The target is a DUF305 domain-containing protein.

Target sequence: MTALLLVGLLAACQQGPPPPPPPSPATTSQTGYGPTERAFVELAISTGEQAVKLVGLTGRDDLKRNRATELTELRKLLDAPYADNHAGHDMPGMPTDAEIALAATSEEARDQFVRAHLTESLEVLRSAKQAITHPPTAAVVELMERHRTEELAAG

Starting minibinder sequence: MTKEEFIEKYGLSDYMYEILRKYLRYQYGNDEEAIDKFLDAVADNPEVDQRQAARAFVYAYLANAALEAAQ

The predicted pose of the binder on its target:
């Protein structure tokens, strides 16, 4: 089931005529870098910066290398200075400061939070893939999705 | 259902819920009663689970960026 299921529920609701569906982010930006791409890149950088702190507590060089590569590629996409507006928020796949602190003192918590980061950020990437039409941005989404898949298979 | 009940049911955060609600305000023209009815219908749908709610959040987050730019 996709995000379109929630939009489709408006149409199936029995409380009178539903509002027209909004334009999707993809239909407002055919192939260019626009607000959708910027929002994704900012979210992904914020998530990745927190993820570096968490994966830095592991002995998994693949995780460390992949997060660094992803951040490099994401920063190449920025069209304006990055503003970290997501720091401290509980976002899907983003390790929190509290989780990172606990992971530093508990291998069990660390392993749990690493797995949550991998599985949840994969879902974020799959959802973003449906909305992103700018080809260089889409290529980074696909790279990140491939990394999560490989990382989950290795662990 | 309440915000707190919806958040707990779908494993969201306050921030994620507010992003979803902001998107729904674009769709319903700030009609809070219509938004509440939509969220009740979502909660009544057994096909909507926490994974789908997280995907809906990402969709709403990205859609809000485009809608704000069109303002």
């Amino acid at each position: 089931m996709t995000a379109l299921l929630l939009v489709g529920l408006l149409a199936a609701c029995q409380q009178g005529p539903p509002p027209p569906p909004p334009p999707s982010p993809a239909t407002t930006s055919q192939t260019g870098y626009g607000p959708t791409e910027r929002a994704f890149v900012e979210l992904a950088i914020s998530t990745g910066e927190q993820a570096v702190k968490l994966v830095g507590l592991t002995g998994r060089d693949d995780l460390k290398r992949n997060r660094a590569t992803e951040l490099t590629e994401l920063r190449k996409l920025l069209d304006a200075p990055y503003a970290d507006n997501h720091a401290g928020h509980d976002m899907p796949g983003m390790p929190t400061d509290a989780e990172i602190a606990l992971a530093a003192t508990s291998e069990e918590a660390r392993d749990q939070f690493v797995r949550a980061h991998l599985t949840e950020s994969l879902e974020v990437l799959r959802s973003a893939k449906q909305a992103i039409t700018h080809p260089p941005t889409a290529a980074v989404v696909e790279l990140m999705e491939r990394h999560r898949t490989e990382e989950l298979a290795a662990g | 259902m309440t915000k707190e009940e919806f958040i707990e049911k779908y494993g969201l955060s306050d921030y994620m819920y507010e992003i979803l609600r902001k998107y729904l305000r674009y769709q319903y023209g700030n009609d809070e009663e219509a938004i509440d009815k939509f969220l009740d219908a979502v909660a009544d749908n057994p096909e909507v689970d926490q994974r789908q709610a997280a995907r809906a959040f990402v969709y709403a987050y990205l859609a809000n960026a485009a809608l704000e730019a069109a303002q």

Every structure here, and every gain, loss or tie in binding, is a computational estimate rather than a measurement.

## Mutant 1: M16→I

If M16→I is tested, it should come out far behind the starting design. M16, on binder helix 2, rests against target P92, and with isoleucine the binder cannot be placed reliably. A shorter, β-branched side chain probably cannot reproduce methionine's flexible reach. The start remains the working design.

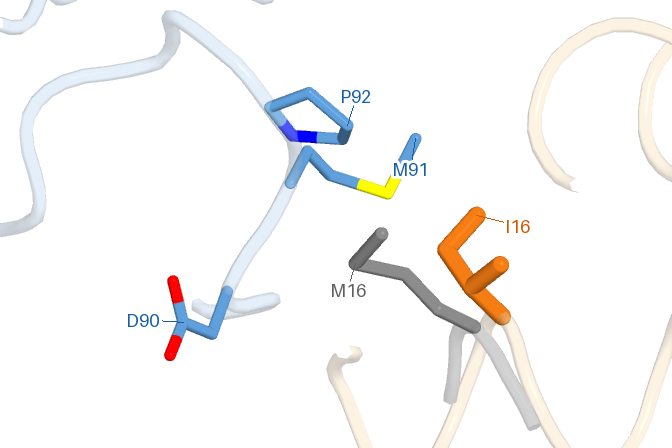
M16→I laid onto the earlier pose, with the old side chain gray, the new one orange, and target D90, M91 and P92 blue. The close-ups each come from a single predicted structure, whose polar contacts are dashed; the text follows the consensus of the predictions, so the two can differ.

## Mutant 2: Y15→L

With Y15→L, the modelled complex seems much more loosely bound. Binder Y15 lies against H89 and M91, in the same target loop as P92, whereas the leucine mutant finds no convincing position. Leucine is hydrophobic but lacks the ring and hydroxyl, so hydrophobicity alone appears insufficient.

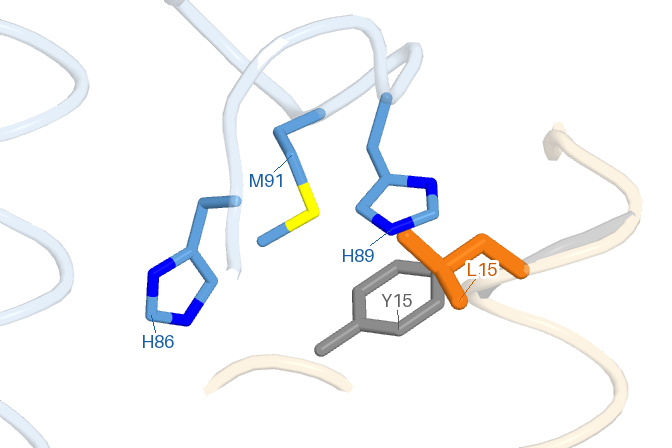
Y15→L laid onto the earlier pose, beside target H86, H89 and M91.

## Mutant 3: Y15→E

Assessed for binding, the Y15→E mutant is predicted to hold the target far less strongly than the working design. Its placement is also uncertain. Glutamate puts a charge where the ring covered target H89 and M91, likely a poor exchange beside a methionine. Y15 stays.

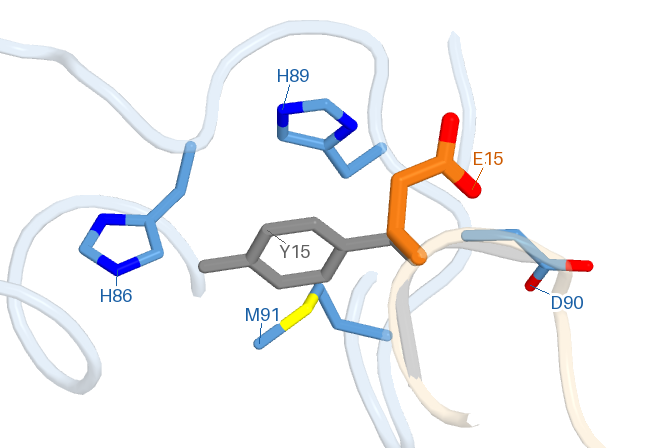
Y15→E overlaid on the earlier pose, with target H86, H89, D90 and M91.

## Mutant 4: R55→N

So here's the deal with R55→N: it is predicted to bind better. On binder helix 4, R55 forms a salt bridge with target E123, leans on target S127 and hydrogen-bonds to it through its own backbone. Asparagine hydrogen-bonds to both residues and sits against E123 as the binder shifts. A compact polar group may seat the helix well enough to outweigh the lost charge pair. N55 enters the working design.

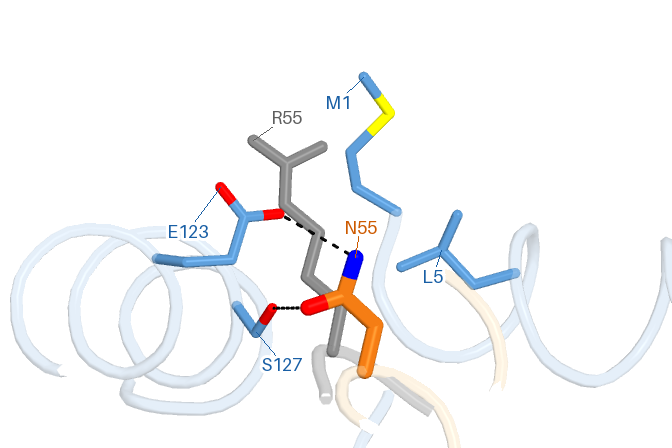
R55→N with target E123 and S127.

## Mutant 5: A41→Y

If A41→Y is tested, it is expected to fall far behind the working design. A41, on binder helix 3, has no consistent contact with the target, yet tyrosine leaves the complex without a dependable arrangement. Lost contacts cannot explain this, though the large ring might crowd the target or the binder's own fold.

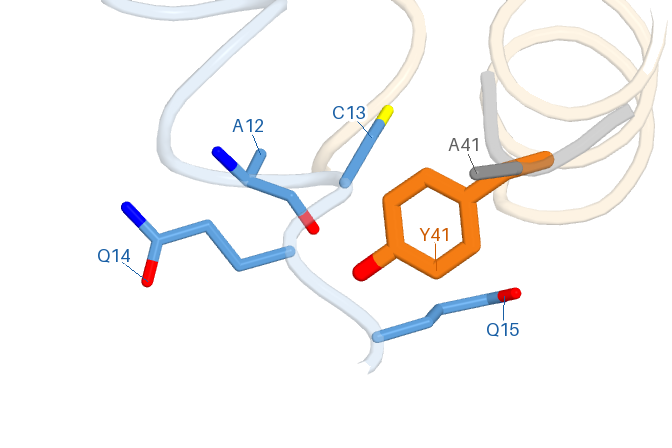
A41→Y laid onto the earlier pose, near target A12, C13, Q14 and Q15.

## Mutant 6: Y59→F

With Y59→F, the predicted complex seems more loosely bound. Y59, on binder helix 4, only grazes target A3 and P23, while phenylalanine settles against target P22. Removing the hydroxyl thus yields a firmer contact but a poorer design, and the contacts do not say why.

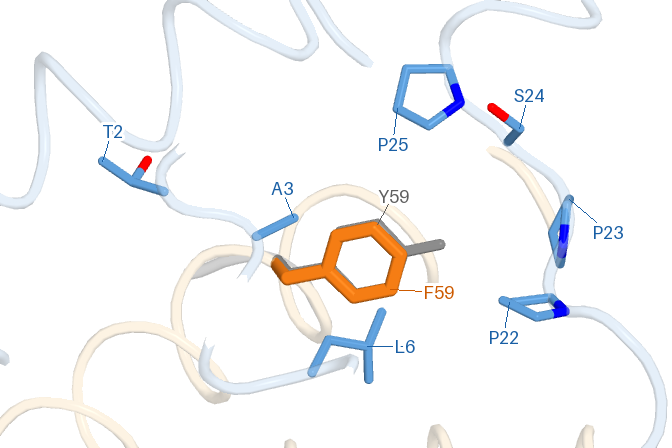
Y59→F among target residues including A3, P22 and P23.

## Mutant 7: F57→S

The F57→S mutant is computed to bind less strongly than the working design. Binder F57 covers target M91 and P92, and serine holds on to neither. Elsewhere, binder Y28 gains target P20 and binder V58 gains P92, while binder L62 loses target T36. The new contacts apparently cannot make up for an aromatic ring over this nonpolar patch.

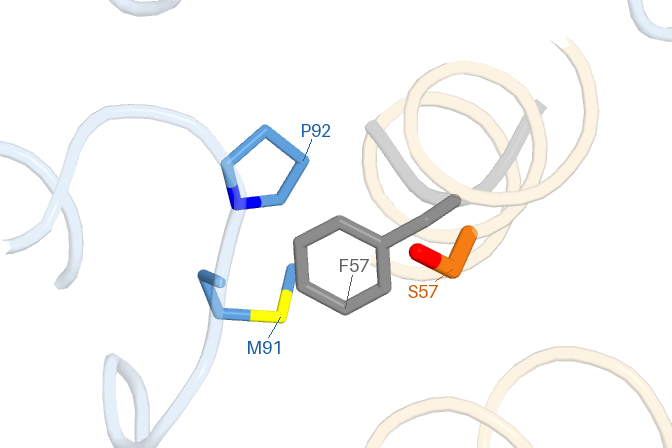
F57→S opposite target M91 and P92.

## Mutant 8: Y15→F

Here's how Y15→F fares: predicted binding is far worse. The ring still meets target H89 and M91, but the binder shifts. Since only the hydroxyl is removed, that group seems important, although no hydrogen bond from it to the target is evident to explain so large a loss.

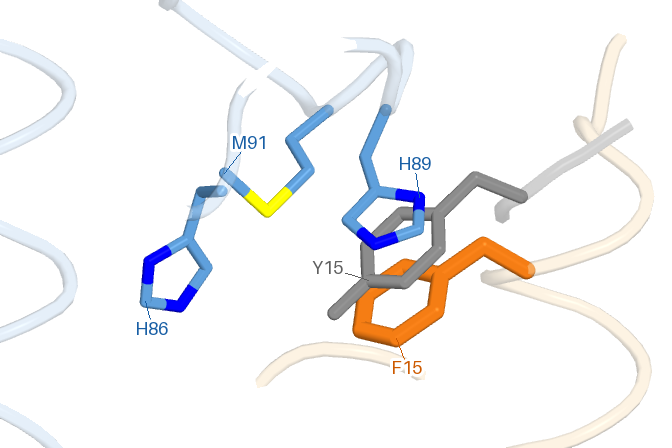
Y15→F beside target H86, H89 and M91.

## Mutant 9: L62→Q

If L62→Q is tested, it should trail the working design by a wide margin. Binder L62 nestles among T36, A39, F40 and A128 on the target's helices, and with glutamine no reliable binding mode emerges. Burying an amide in this largely nonpolar pocket probably strips away water without supplying enough hydrogen bonds in return.

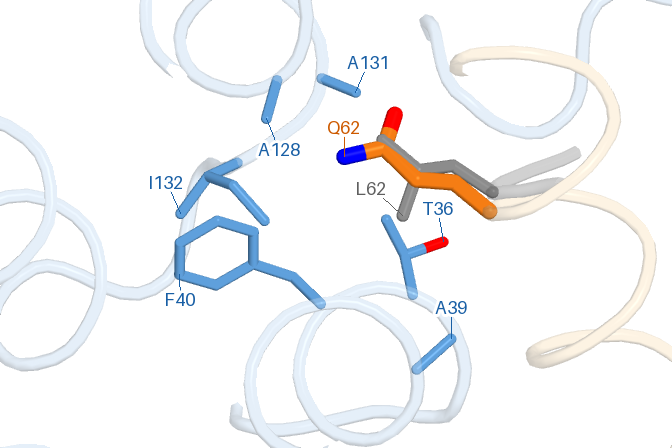
L62→Q overlaid on the earlier pose, with target T36, A39, F40 and A128.

## Mutant 10: A54→K

With A54→K, the modelled complex seems more tightly bound. A54, on binder helix 4, touches target P92. Lysine keeps that contact and adds a salt bridge to target E120, with a shift in pose. Its hydrocarbon stem and charged tip plausibly suit a spot where a proline lies near an acid. K54 joins N55 in the working design.

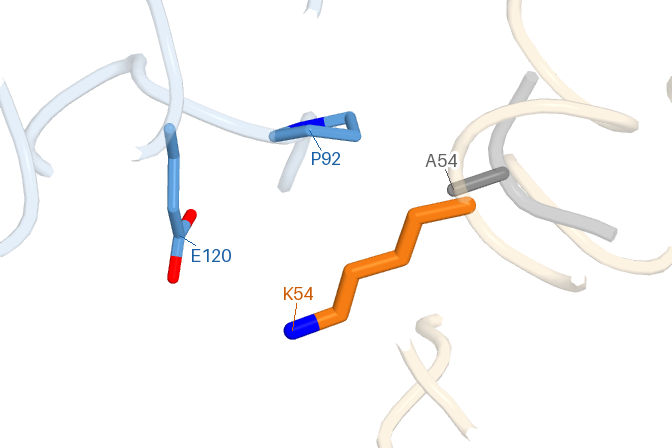
A54→K with target P92 and E120.

## Mutant 11: Y61→R

Assessed against the target, Y61→R is predicted to bind far less strongly than the working design. Binder Y61 fits against target A39, L43 and H86, and hydrogen-bonds to H86 and the A39 backbone. The arginine mutant has no trustworthy placement. Arginine can donate hydrogen bonds, but presumably cannot match a rigid ring that both fills the site and positions a hydroxyl.

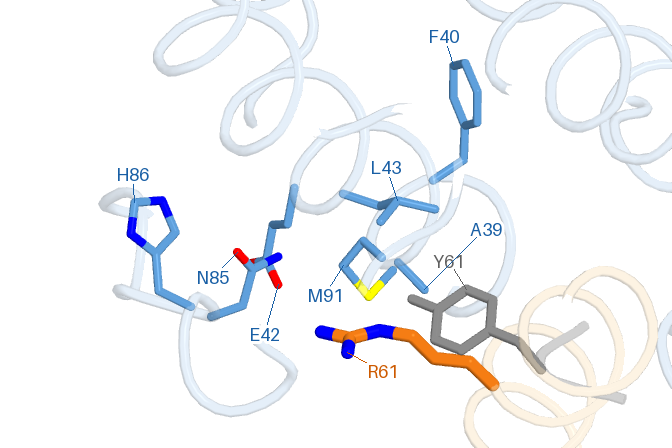
Y61→R among target residues including A39, L43 and H86.

## Mutant 12: A69→L

The story with A69→L is that it is expected to bind worse. Near the binder's C-terminus, either side chain contacts target P35, so the extra bulk finds no new partner. Meanwhile binder Y15 loses a contact with target H86. That hints at a disturbance across the interface, though the cause is unclear.

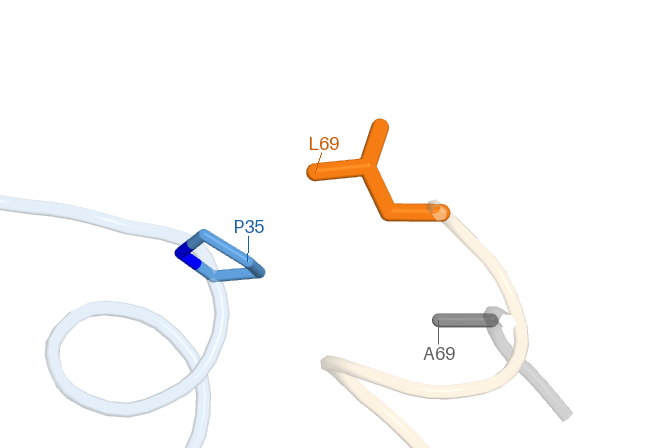
A69→L next to target P35.

## Mutant 13: Y59→L

If Y59→L is tested, it should come out ahead of the working design. Binder Y59 has no stable target partner at this stage, whereas leucine meets target L4 and S127. The pose adjusts, and binder V58 picks up target A128. Since phenylalanine did worse here, albeit in an earlier background, the benefit probably comes from leucine's smaller, branched shape more than from shedding the hydroxyl. L59 is carried forward with K54 and N55.

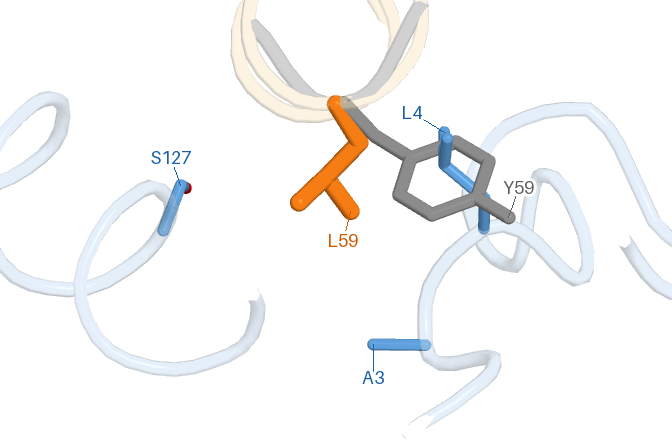
Y59→L with the old binder laid onto the new pose, beside target A3, L4 and S127.

## Mutant 14: N55→H

With N55→H, the computed complex seems about as tightly bound. Binder N55 now hydrogen-bonds only to target S127, and histidine keeps that bond while resting against the serine. Binder Y28 gains a contact with target P18, and binder R51 loses target E123. These changes appear to balance, and N55 stays.

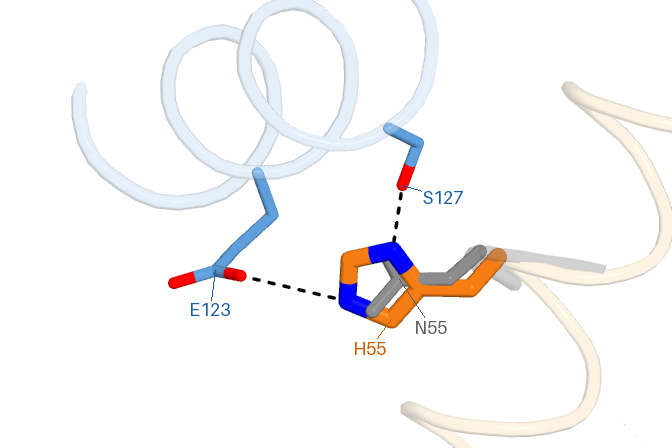
N55→H with target E123 and S127.

## Mutant 15: A41→S

The A41→S mutant is predicted to bind about as strongly as the working design. Both side chains merely brush target C13 and Q15, and a new contact between binder F38 and target L10 brings no clear advantage. Taken with the tyrosine result, this suggests that size matters more than polarity here. A41 is retained.

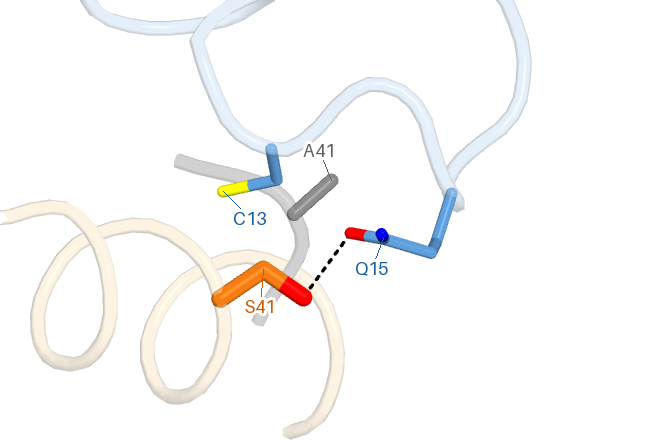
A41→S near target C13 and Q15.

## Mutant 16: A56→M

Here's the deal with A56→M: modelled binding is worse. Binder A56 sits against target L9, but the longer methionine only skims it. The binder moves, and its F38 gains target P17. Alanine probably allows a close approach that the larger side chain obstructs, and the replacement is dropped.

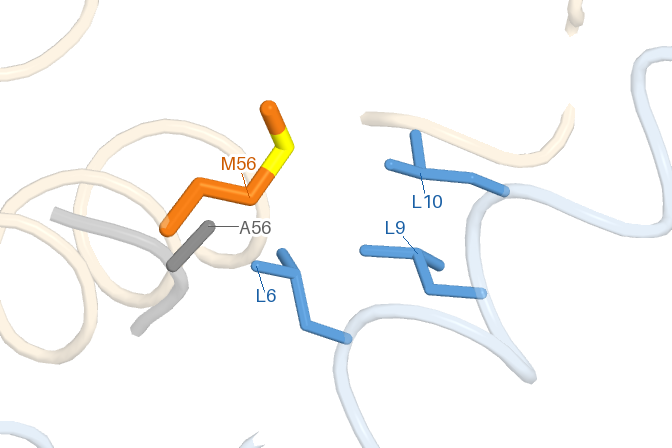
A56→M beside target L6, L9 and L10.

## Mutant 17: M16→K

If M16→K is tested, it should finish far behind the working design. Binder M16 now contacts target M91 and P92. Lysine keeps P92 but exchanges M91 for target D90, forming a salt bridge. Binder S13 switches its hydrogen bond from the backbone of D90 to the side chain, while binder K54 and V58 lose target P92 and A128, respectively. The charge pair apparently cannot repay the lost packing, and, as with isoleucine, methionine's particular fit seems hard to replace.

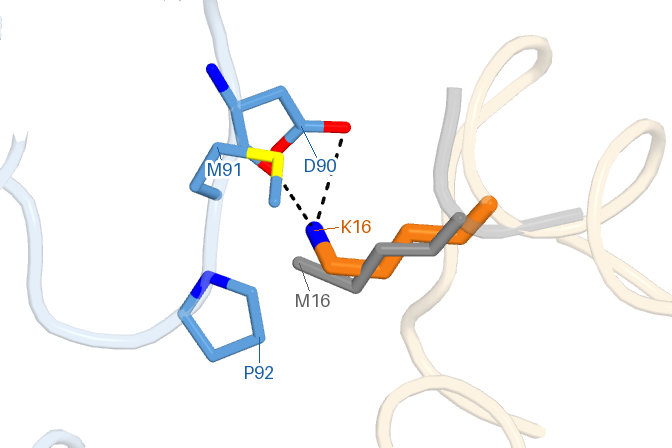
M16→K with target D90, M91 and P92.

## Mutant 18: N55→Q

With N55→Q, the predicted complex seems roughly as tightly bound. The hydrogen bond to target S127 disappears, and in a shifted pose glutamine makes only glancing contact with target S127 and Q130. That bond therefore looks dispensable, and asparagine's earlier advantage may owe more to removing arginine's length or charge. N55 is kept.

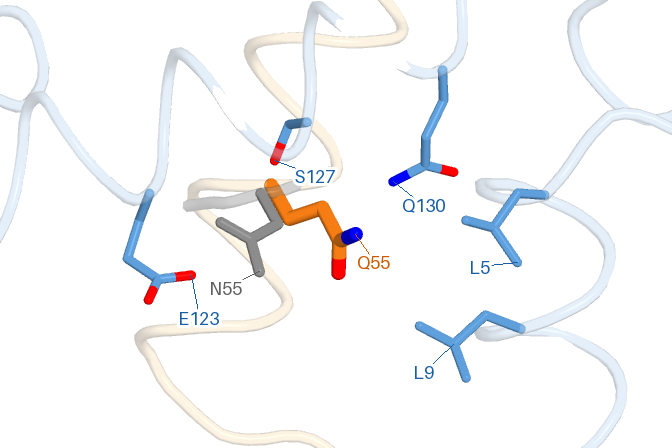
N55→Q near target E123, S127 and Q130.

## Mutant 19: Y15→E

Assessed in the current background, Y15→E is predicted to bind far less strongly than the working design. This time the binder can be placed, though it shifts: glutamate contacts target H89 and M91 and hydrogen-bonds to H89, while binder V58 loses target A128. The new bond probably cannot offset losing the ring and partly burying a charge.

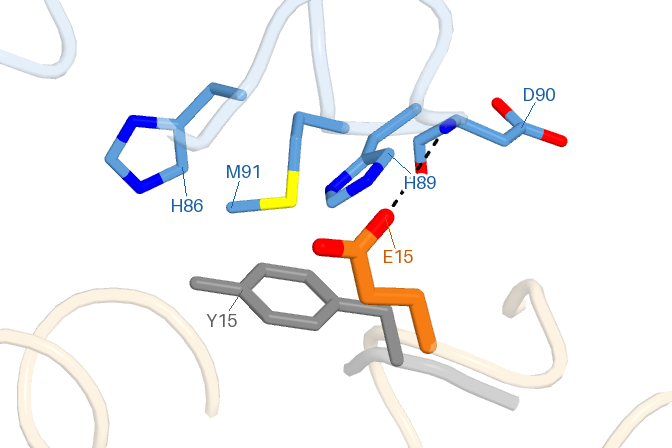
Y15→E beside target H86, H89, D90 and M91.

## The resulting design

The best design in the series carries A54→K/R55→N/Y59→L. It is predicted to bind far better than the start, with a confidently modelled interface.

Final sequence: MTKEEFIEKYGLSDYMYEILRKYLRYQYGNDEEAIDKFLDAVADNPEVDQRQAKNAFVLAYLANAALEAAQ

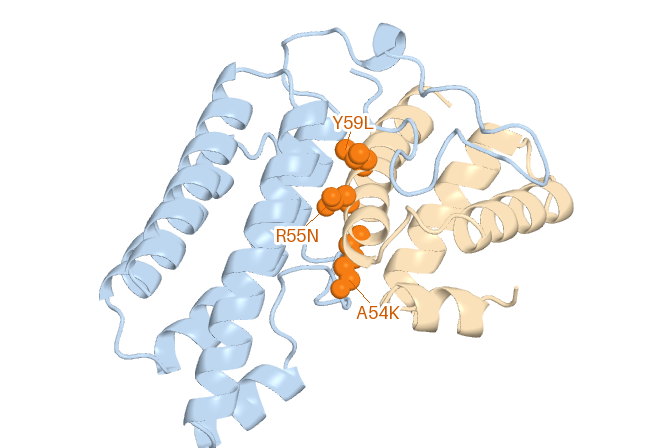
The whole final complex, with the target pale blue, the binder pale orange, and the side chains from A54→K/R55→N/Y59→L as orange spheres.

## What this target wants

The predictions favor a binder that covers both the target's H89–P92 loop and its helical surface. Against the loop, the binder does best with tyrosine at 15, flexible methionine at 16 and an aromatic ring at 57, supported by a hydrogen bond from its S13 to the target D90 backbone. Against the helices, binder Y61 combines packing with hydrogen bonding, L62 fills a nonpolar pocket, and V58 lies against target V124, S127 and A128.

Around these anchors, the predictions favor leucine over an aromatic at binder position 59 and a neutral polar residue at 55, where asparagine, histidine and glutamine fare similarly. Lysine is preferred to alanine at 54, although its salt bridge to target E120 is absent from the final model. Binder positions 41, 56 and 69 are best kept small.

The changes to avoid are extra bulk at those small positions, charged or small polar replacements for the anchors, and an amide in the leucine pocket. Even conservative replacements at binder positions 15 and 16 carry large predicted penalties, and a new hydrogen bond or salt bridge there does not make up for the original fit.